The target is a TIGR02301 family protein from Alphaproteobacteria.

Target sequence: MRVHTAAMAVGCLLMAAPAAHAQDAKPYDEQLMRLSEILGAVHYLRELCLANDGQRWRDHMRTLIDAETASAQRKARITRSFNQGYRSYSRTYTTCTPSAQTAIERFMIEAVELTDALVEKAP

Starting binder: NDDDDDDARFLLAILPFLLTMLEATDFPDKERSRVEELFEIVLSRPRRARRRDDDDDRRRRRR

Modelled complex:
């Protein structure tokens, strides 16, 4: 009985998720996922437009992810957002058109807004 | 606990990203002041009132 009761009580607190679930949820998660998507798009579009960035945008995303103590599941979700942004724009843009350049500018503006929200919401 | 280390690492990881945007020649000039302001916020984050103690700590001990 006590073993079952203790396990069930721990299970009630932990069955929704490991204890890491509480640390896994960050107030800026949605902003970080959107920023990740934008960085993926920017990574592709600036490479398309020969901005000569190399891996900078991908490296920044990786550095942000690694600086958190987020679960592997959350890190994978954020990484998928980056890849979705990259793939979405690689399917749409094959040459550096004026609209591709405008998209870069708009994404950089939104990235600043999202970063502001990240800084405000980080403890 | 390690929470302070994680927060510091995350905030510091934002700075290189901000620098990359400022270096981009196609970054909108009007947004540069916003990025510079974010730099100041991150660097001067009201982290534990003891942060400014590095300079003032010697003076304030007399109080």
């Amino acid at each position: 009985m006590r073993v079952h009761t203790a396990a069930m009580a721990v299970g009630c607190l932990l069955m929704a998720a490991p204890a890491a679930h509480a640390q896994d949820a960050k107030p800026y998660d949605e902003q970080l996922m959107r920023l990740s998507e934008i960085l993926g798009a920017v990574h592709y579009l600036r490479e398309l437009c020969l901005a000569n960035d190399g891996q900078r945008w991908r490296d920044h995303m990786r550095t942000l992810i690694d600086a958190e103590t987020a679960s592997a599941q959350r890190k994978a979700r954020i990484t998928r957002s980056f890849n979705q942004g990259y793939r979405s724009y690689s399917r749409t843009y094959t040459t550096c058109t004026p609209s591709a350049q405008t998209a870069i500018e708009r994404f950089m503006i939104e990235a600043v807004e999202l970063t502001d929200a990240l800084v405000e919401k980080a403890p | 606990n390690d929470d302070d280390d994680d927060d510091a690492r995350f905030l510091l990881a934002i700075l290189p990203f901000l620098l990359t945007m400022l270096e981009a020649t196609d970054f909108p000039d009007k947004e540069r002041s916003r990025v510079e302001e974010l730099f100041e916020i991150v660097l001067s984050r009201p982290r534990r009132a003891r942060r400014r103690d590095d300079d003032d700590d010697r003076r304030r001990r007399r109080r």

None of these binders has been made or tested, so every structure and outcome is a computed prediction.

## Trial 1: L18S

The binder's L18, in helix 1, only grazes target T115, so what happens when it becomes serine? The modelled interface deteriorates sharply, and the starting design remains the template. The variant has no reliable pose from which to read contacts. Leucine may supply nonpolar bulk that supports the binder's fold or its fit, which a small polar residue cannot replace.

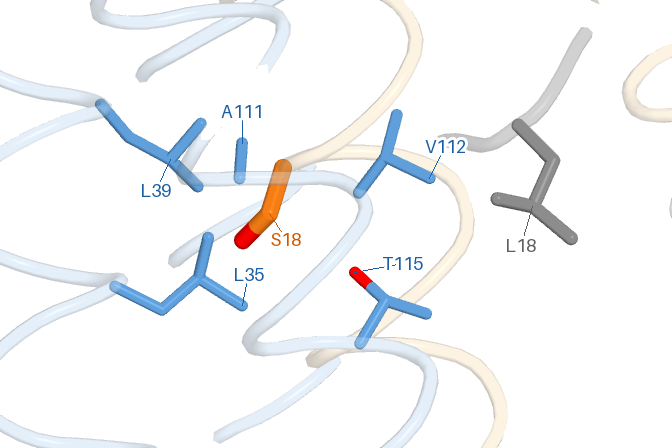
L18S, laid onto the earlier design's pose, with the old side chain gray, the new one orange and target residues, including A111, V112 and T115, blue. In every panel, a dashed line is a polar contact in that particular model; the description keeps to bonds found in a majority of the models.

## Trial 2: F17V

What does valine do in place of the binder's F17, whose ring lies against target L39, W57 and H60? F17V comes out ahead in the prediction and becomes the template. Valine keeps L39 and H60 while giving up W57, and the neighboring binder residue L18 settles against target T115. A smaller nonpolar side chain probably lets helix 1 sit more comfortably.

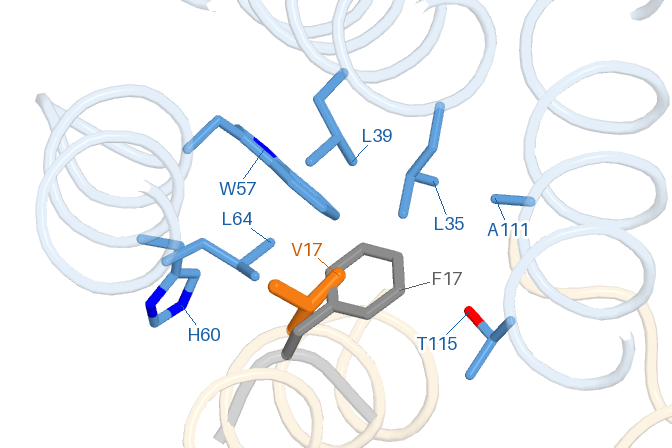
F17V among target residues L39, W57, H60 and L64.

## Trial 3: D7S and D26R

The binder's D7 rests on target P123, and its loop residue D26 forms a salt bridge with target R46. How do D7S and D26R fare together? The pair is favored by the calculation, and both mutations enter the template. S7 only brushes target A122 and P123, and R26 finds no lasting partner, but binder A24 gains a backbone hydrogen bond to target R46 and binder T25 meets target M108. The loop may be better seated, though neither mutation can be credited alone.

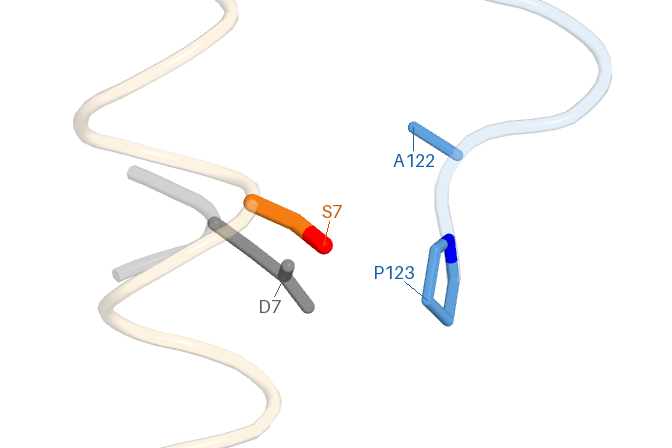
D7S beside target A122 and P123.

## Trial 4: F10L

What follows when leucine replaces the binder's F10, which touches target Y28, L32, L64 and E68? The variant is predicted to bind more tightly, and F10L is carried forward. Leucine keeps Y28, L32 and L64 and trades E68 for A67, while binder D3 and D6 gain salt bridges to target K26. This largely hydrophobic patch seems to suit a flexible aliphatic side chain better than a rigid ring.

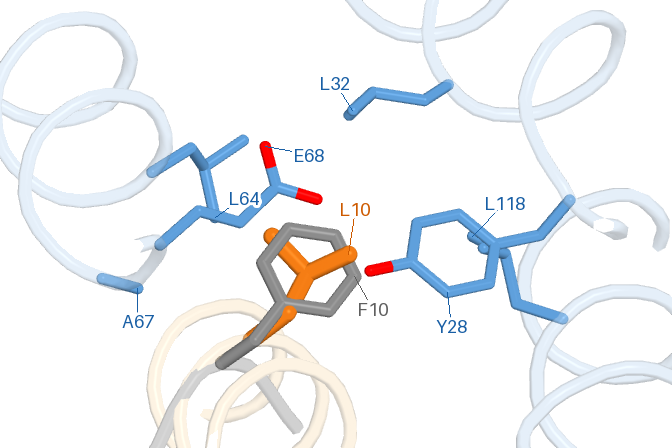
F10L with target Y28, L32, L64, A67, E68 and L118.

## Trial 5: T20Q

The binder's T20 lies against target R56, W57 and H60 and hydrogen-bonds to H60, so how does glutamine compare? The prediction hardly moves, and the template keeps threonine. Q20 preserves the hydrogen bond and the contacts with R56 and W57, although binder E23 loses its salt bridge to target R56. Either polar side chain appears able to serve H60.

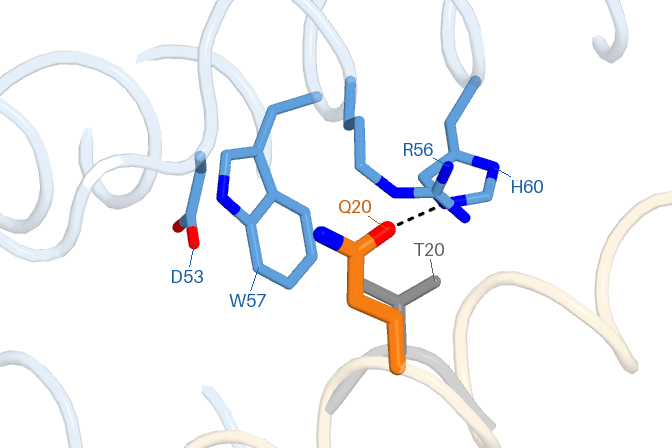
T20Q near target R56, W57 and H60.

## Trial 6: T25S

What changes when the binder's loop residue T25, which leans on target M108, is trimmed to serine? The calculation rates the two about equally, so T25 stays. Serine makes only glancing contact with target E105 and M108, which suggests that threonine's methyl group contributes little here.

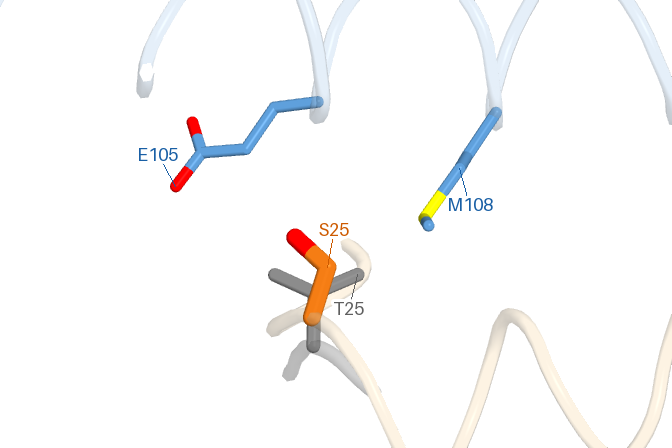
T25S next to target E105 and M108.

## Trial 7: L18I

The binder's L18 now lightly touches target V112 and T115, so what does its isomer isoleucine do? L18I falls far behind in the prediction and is dropped. I18 contacts target L35 instead, and the binder loses the hydrogen bond from S7 to target P123 and the salt bridge from E23 to target R56. Branching close to the backbone may shift the helix. Taken with L18S, this suggests that the position needs leucine's shape as well as its hydrophobicity.

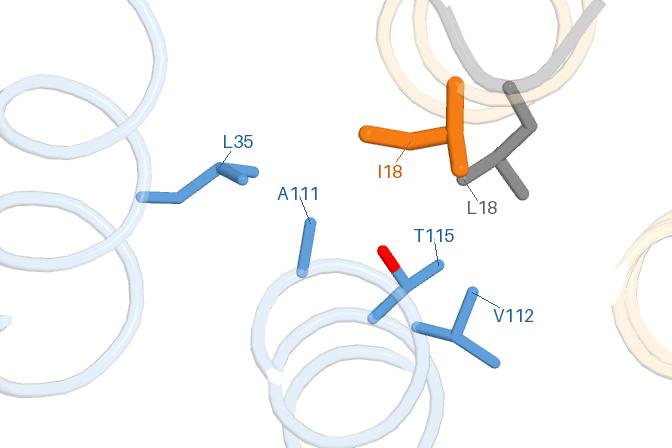
L18I with target L35, A111, V112 and T115.

## Trial 8: A13T and F27V

The binder's A13 sits against target L64, and its loop residue F27 covers target M108 and V112. What is the effect of A13T with F27V? The calculation strongly disfavors the pair, and neither is kept. T13 meets target T63 and A67 instead of L64, V27 retains only M108, and binder D6 and S7 lose their hydrogen bonds to the target backbone. Crowding at 13 or lost coverage at 27 could be responsible.

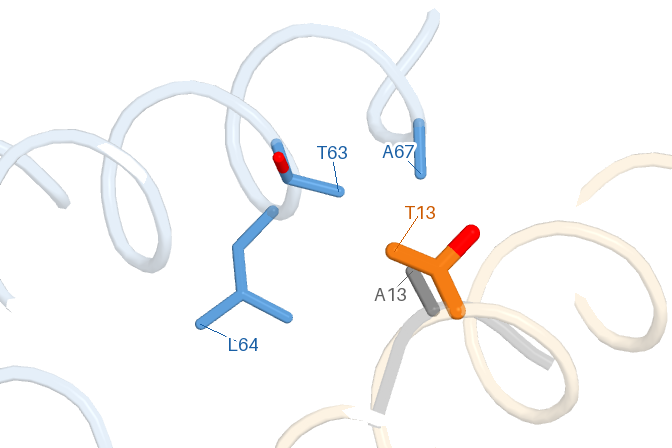
A13T beside target T63, L64 and A67.

## Trial 9: V35M

In helix 2, the binder's V35 touches target V112, so what difference does the longer methionine make? The modelled interface is essentially as good as before, and the template is unchanged. M35 still touches V112 and reaches nothing new, so its extra length probably goes unused.

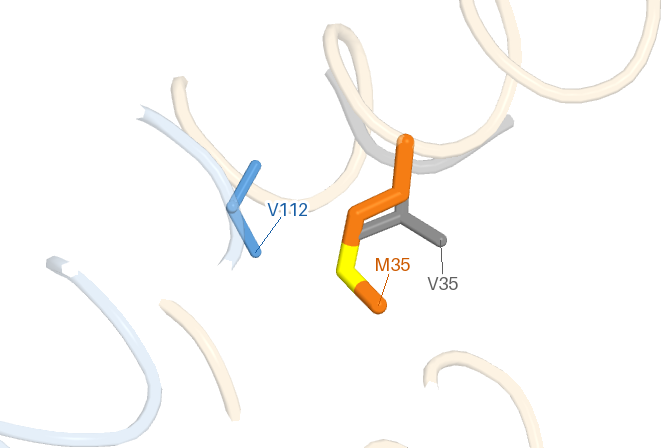
V35M beside target V112.

## Trial 10: R9F and T20N

The binder's R9 lies against target A67 and hydrogen-bonds to its backbone, while T20 engages target R56, W57 and H60. What do R9F and T20N do together? The variant is predicted to bind much more weakly and is set aside. F9 merely skims A67, and N20 touches only H60. Both positions lose their hydrogen bonds: phenylalanine's side chain cannot form one, and asparagine may lack the geometry that threonine and glutamine offer. Either loss could explain the decline.

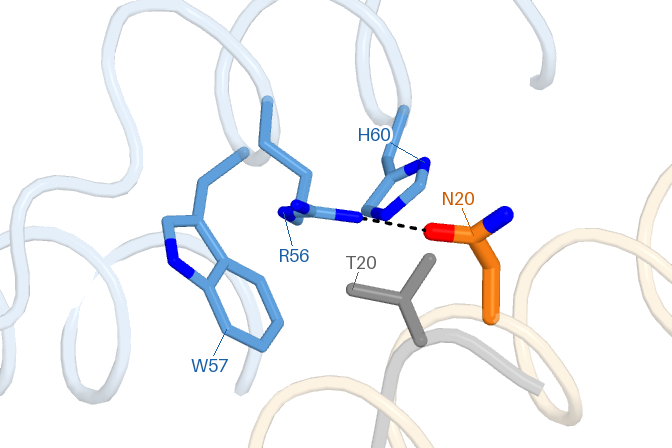
T20N with target R56, W57 and H60.

## Trial 11: M21I and R34I

The binder's M21 reaches target W57, M108 and A111, while its R34 touches target V112 and forms a salt bridge with D116. How does isoleucine fare at both positions? The modelled interface deteriorates greatly, so the template retains M21 and R34. I21 no longer reaches A111, I34 keeps V112 without the salt bridge, and binder D3 and D6 let go of target K26. Lost reach and lost charge are both plausible causes, and this trial cannot separate them.

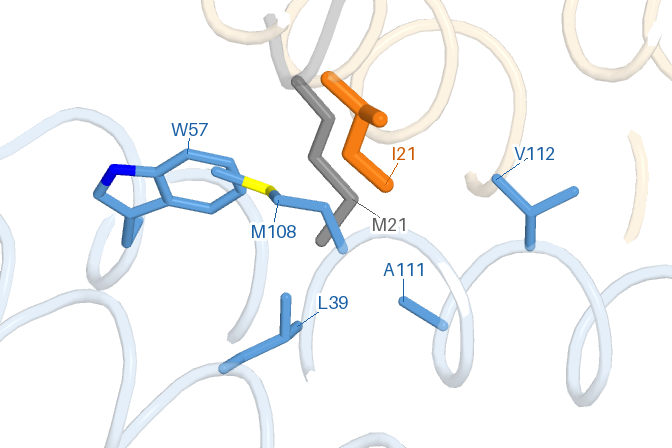
M21I among target W57, M108, A111 and V112.

## Trial 12: V17T

What happens when the binder's V17, in contact with target H60, becomes the similarly shaped threonine? V17T comes out far behind in the prediction, and valine stays. T17 still touches H60, but binder D6 and S7 lose their hydrogen bonds to the target backbone. The mutation swaps a methyl for a hydroxyl, which is probably costly to bury near target L39 and L64.

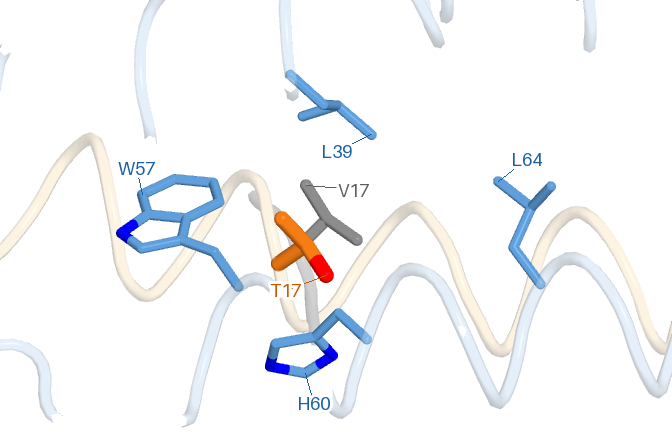
V17T with target L39, W57, H60 and L64.

## Trial 13: D3Y

Near the binder's N-terminus, D3 forms a salt bridge with target K26, so what does tyrosine do there? Predicted binding is about the same, and D3 remains in the template. Y3 rests on target A122, while binder D4 picks up a salt bridge to K26. The neighboring aspartate seems to make up for the missing charge.

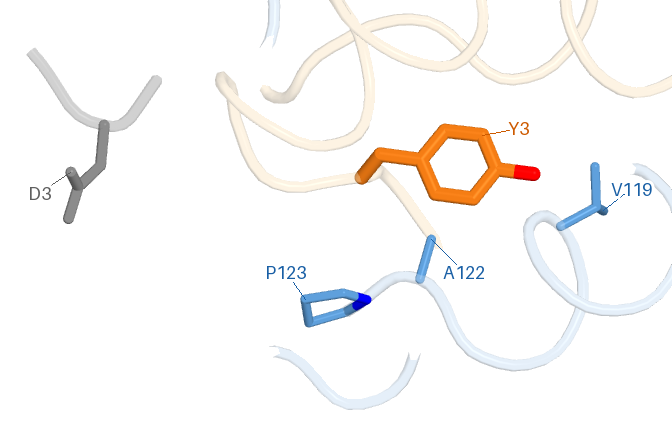
D3Y, with the old binder laid onto the new pose, near target V119, A122 and P123.

## Trial 14: A13D and R34K

With binder A13 against target L64, and binder R34 engaging target V112 and D116, what comes of A13D plus R34K? The pair is heavily disfavored by the calculation and is discarded. K34 preserves both of arginine's interactions, whereas D13 has only faint contact with target L64 and A67. A charge beside a hydrophobic surface is the likelier cause, although neither mutation was tried alone.

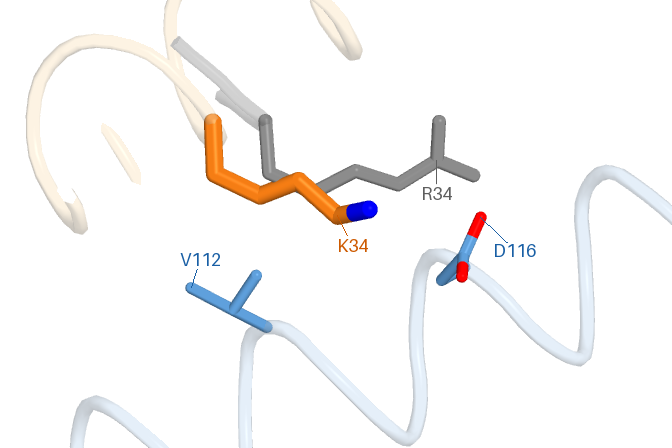
R34K beside target V112 and D116.

## Trial 15: V17R

How does arginine compare with the binder's V17, which lies against target H60? Much weaker binding is predicted, and the template stands. R17 touches target H60 and T63, while binder D6 and S7 again lose their hydrogen bonds to the target backbone. With valine ahead of phenylalanine, threonine and arginine, the site appears to prefer a side chain that is both compact and nonpolar.

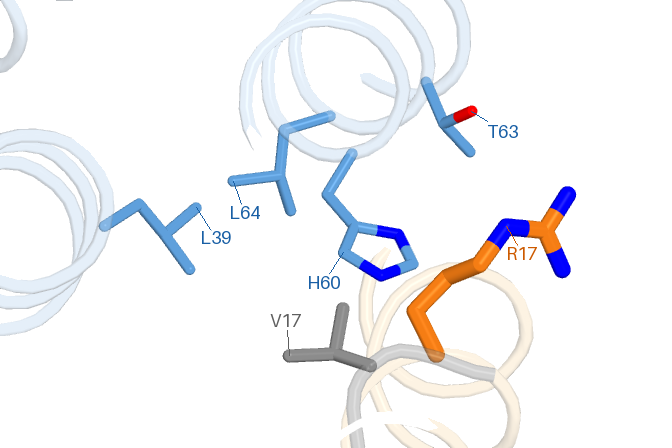
V17R among target L39, H60, T63 and L64.

## Trial 16: E31Y

In helix 2, the binder's E31 touches target I109, so what does tyrosine do in its place? The modelled interface improves, and E31Y joins the template. Y31 spans target M108 and I109, and binder L10, V17 and L18 gain contacts with target L118, L39 and A111, respectively, although binder F27 leaves M108. An aromatic ring probably covers this hydrophobic surface better than a charged glutamate does.

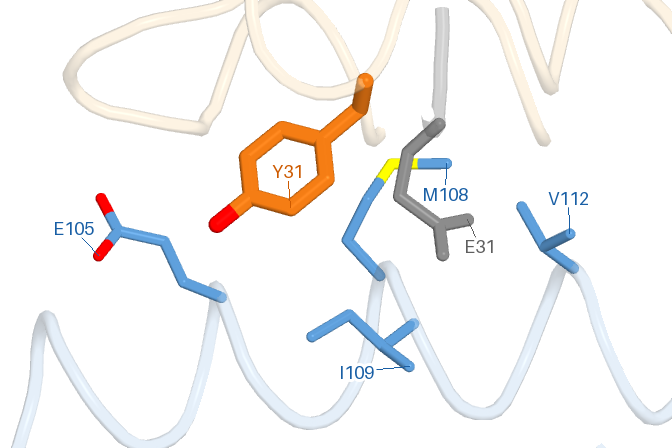
E31Y with target E105, M108, I109 and V112.

## Trial 17: L22A and R45V

The binder's L22 contacts target M108, and its R45, in the loop after helix 2, hydrogen-bonds to the backbone of target P123. What do L22A and R45V change? The variant comes out behind in the prediction and is not adopted. Neither new residue holds a stable contact with the target. The cost could come from the lost hydrophobic contact, the lost hydrogen bond or both.

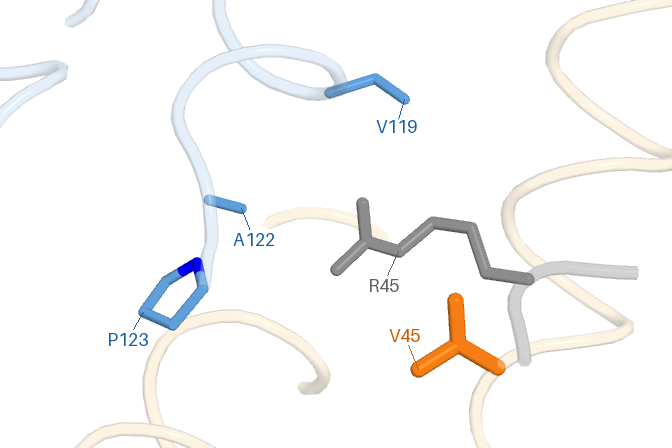
R45V near target V119, A122 and P123.

## Trial 18: A24L and R47E

The binder's A24 touches target R46 and makes a backbone hydrogen bond to Q101, while its R47 has no regular partner on the target. How do A24L and R47E fare? The pair is disfavored by the calculation, leaving the template as it is. L24 keeps R46 and adds target W57 but loses the bond to Q101, and E47 remains unengaged. Leucine's bulk may displace the end of helix 1, though the charge reversal could also matter.

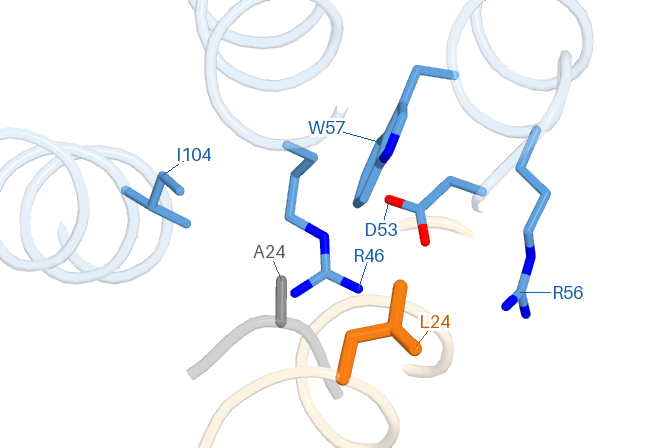
A24L among target R46, R56, W57 and I104.

## The resulting design

The best design overall is the template from trial 16, which carries D7S, F10L, F17V, D26R and E31Y. It is predicted to bind much more tightly than the starting binder, and its interface is modelled with confidence.

Final binder: NDDDDDSARLLLAILPVLLTMLEATRFPDKYRSRVEELFEIVLSRPRRARRRDDDDDRRRRRR

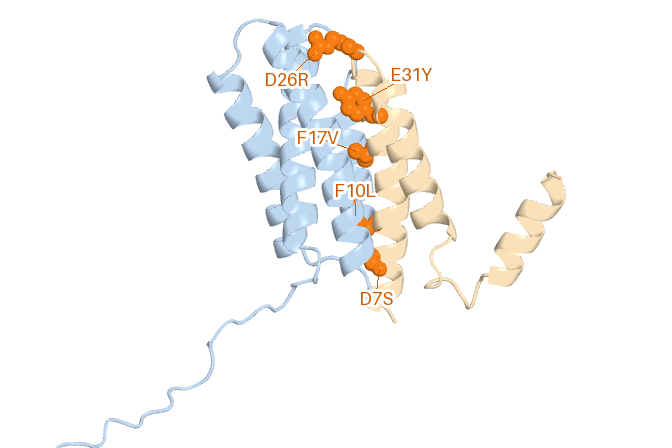
The whole final complex, with the target pale blue, the binder pale orange and the side chains that differ from the start as orange spheres.

## What this target wants

The predictions favor a hydrophobic face along binder helix 1, made of L10, L11, I14, V17, L18 and M21, against a target surface that includes L32, L35, L39, W57, L64, A111 and L118. They prefer leucine to phenylalanine at 10, a compact nonpolar residue at 17 and leucine at 18. On helix 2, they favor tyrosine at 31 over target M108 and I109, with binder L38 and I41 continuing the hydrophobic contact.

Polar residues complete the modelled interface. Binder D3 and D6 pair with target K26, and binder S7, R9 and R45 hydrogen-bond to the target backbone. Position 20 accepts threonine or glutamine as a partner for target H60. Binder E23 pairs with target R56, and in the final model binder R26 pairs with target E105. Positions 3, 25 and 35 tolerate the substitutions tried.

The predictions argue most clearly against polar or bulky residues at 17 and against serine or isoleucine at 18. Less certainly, because the evidence comes from paired mutations, they favor keeping alanine at 13 and 24 and retaining the long side chains of R9, M21, L22, F27 and R45.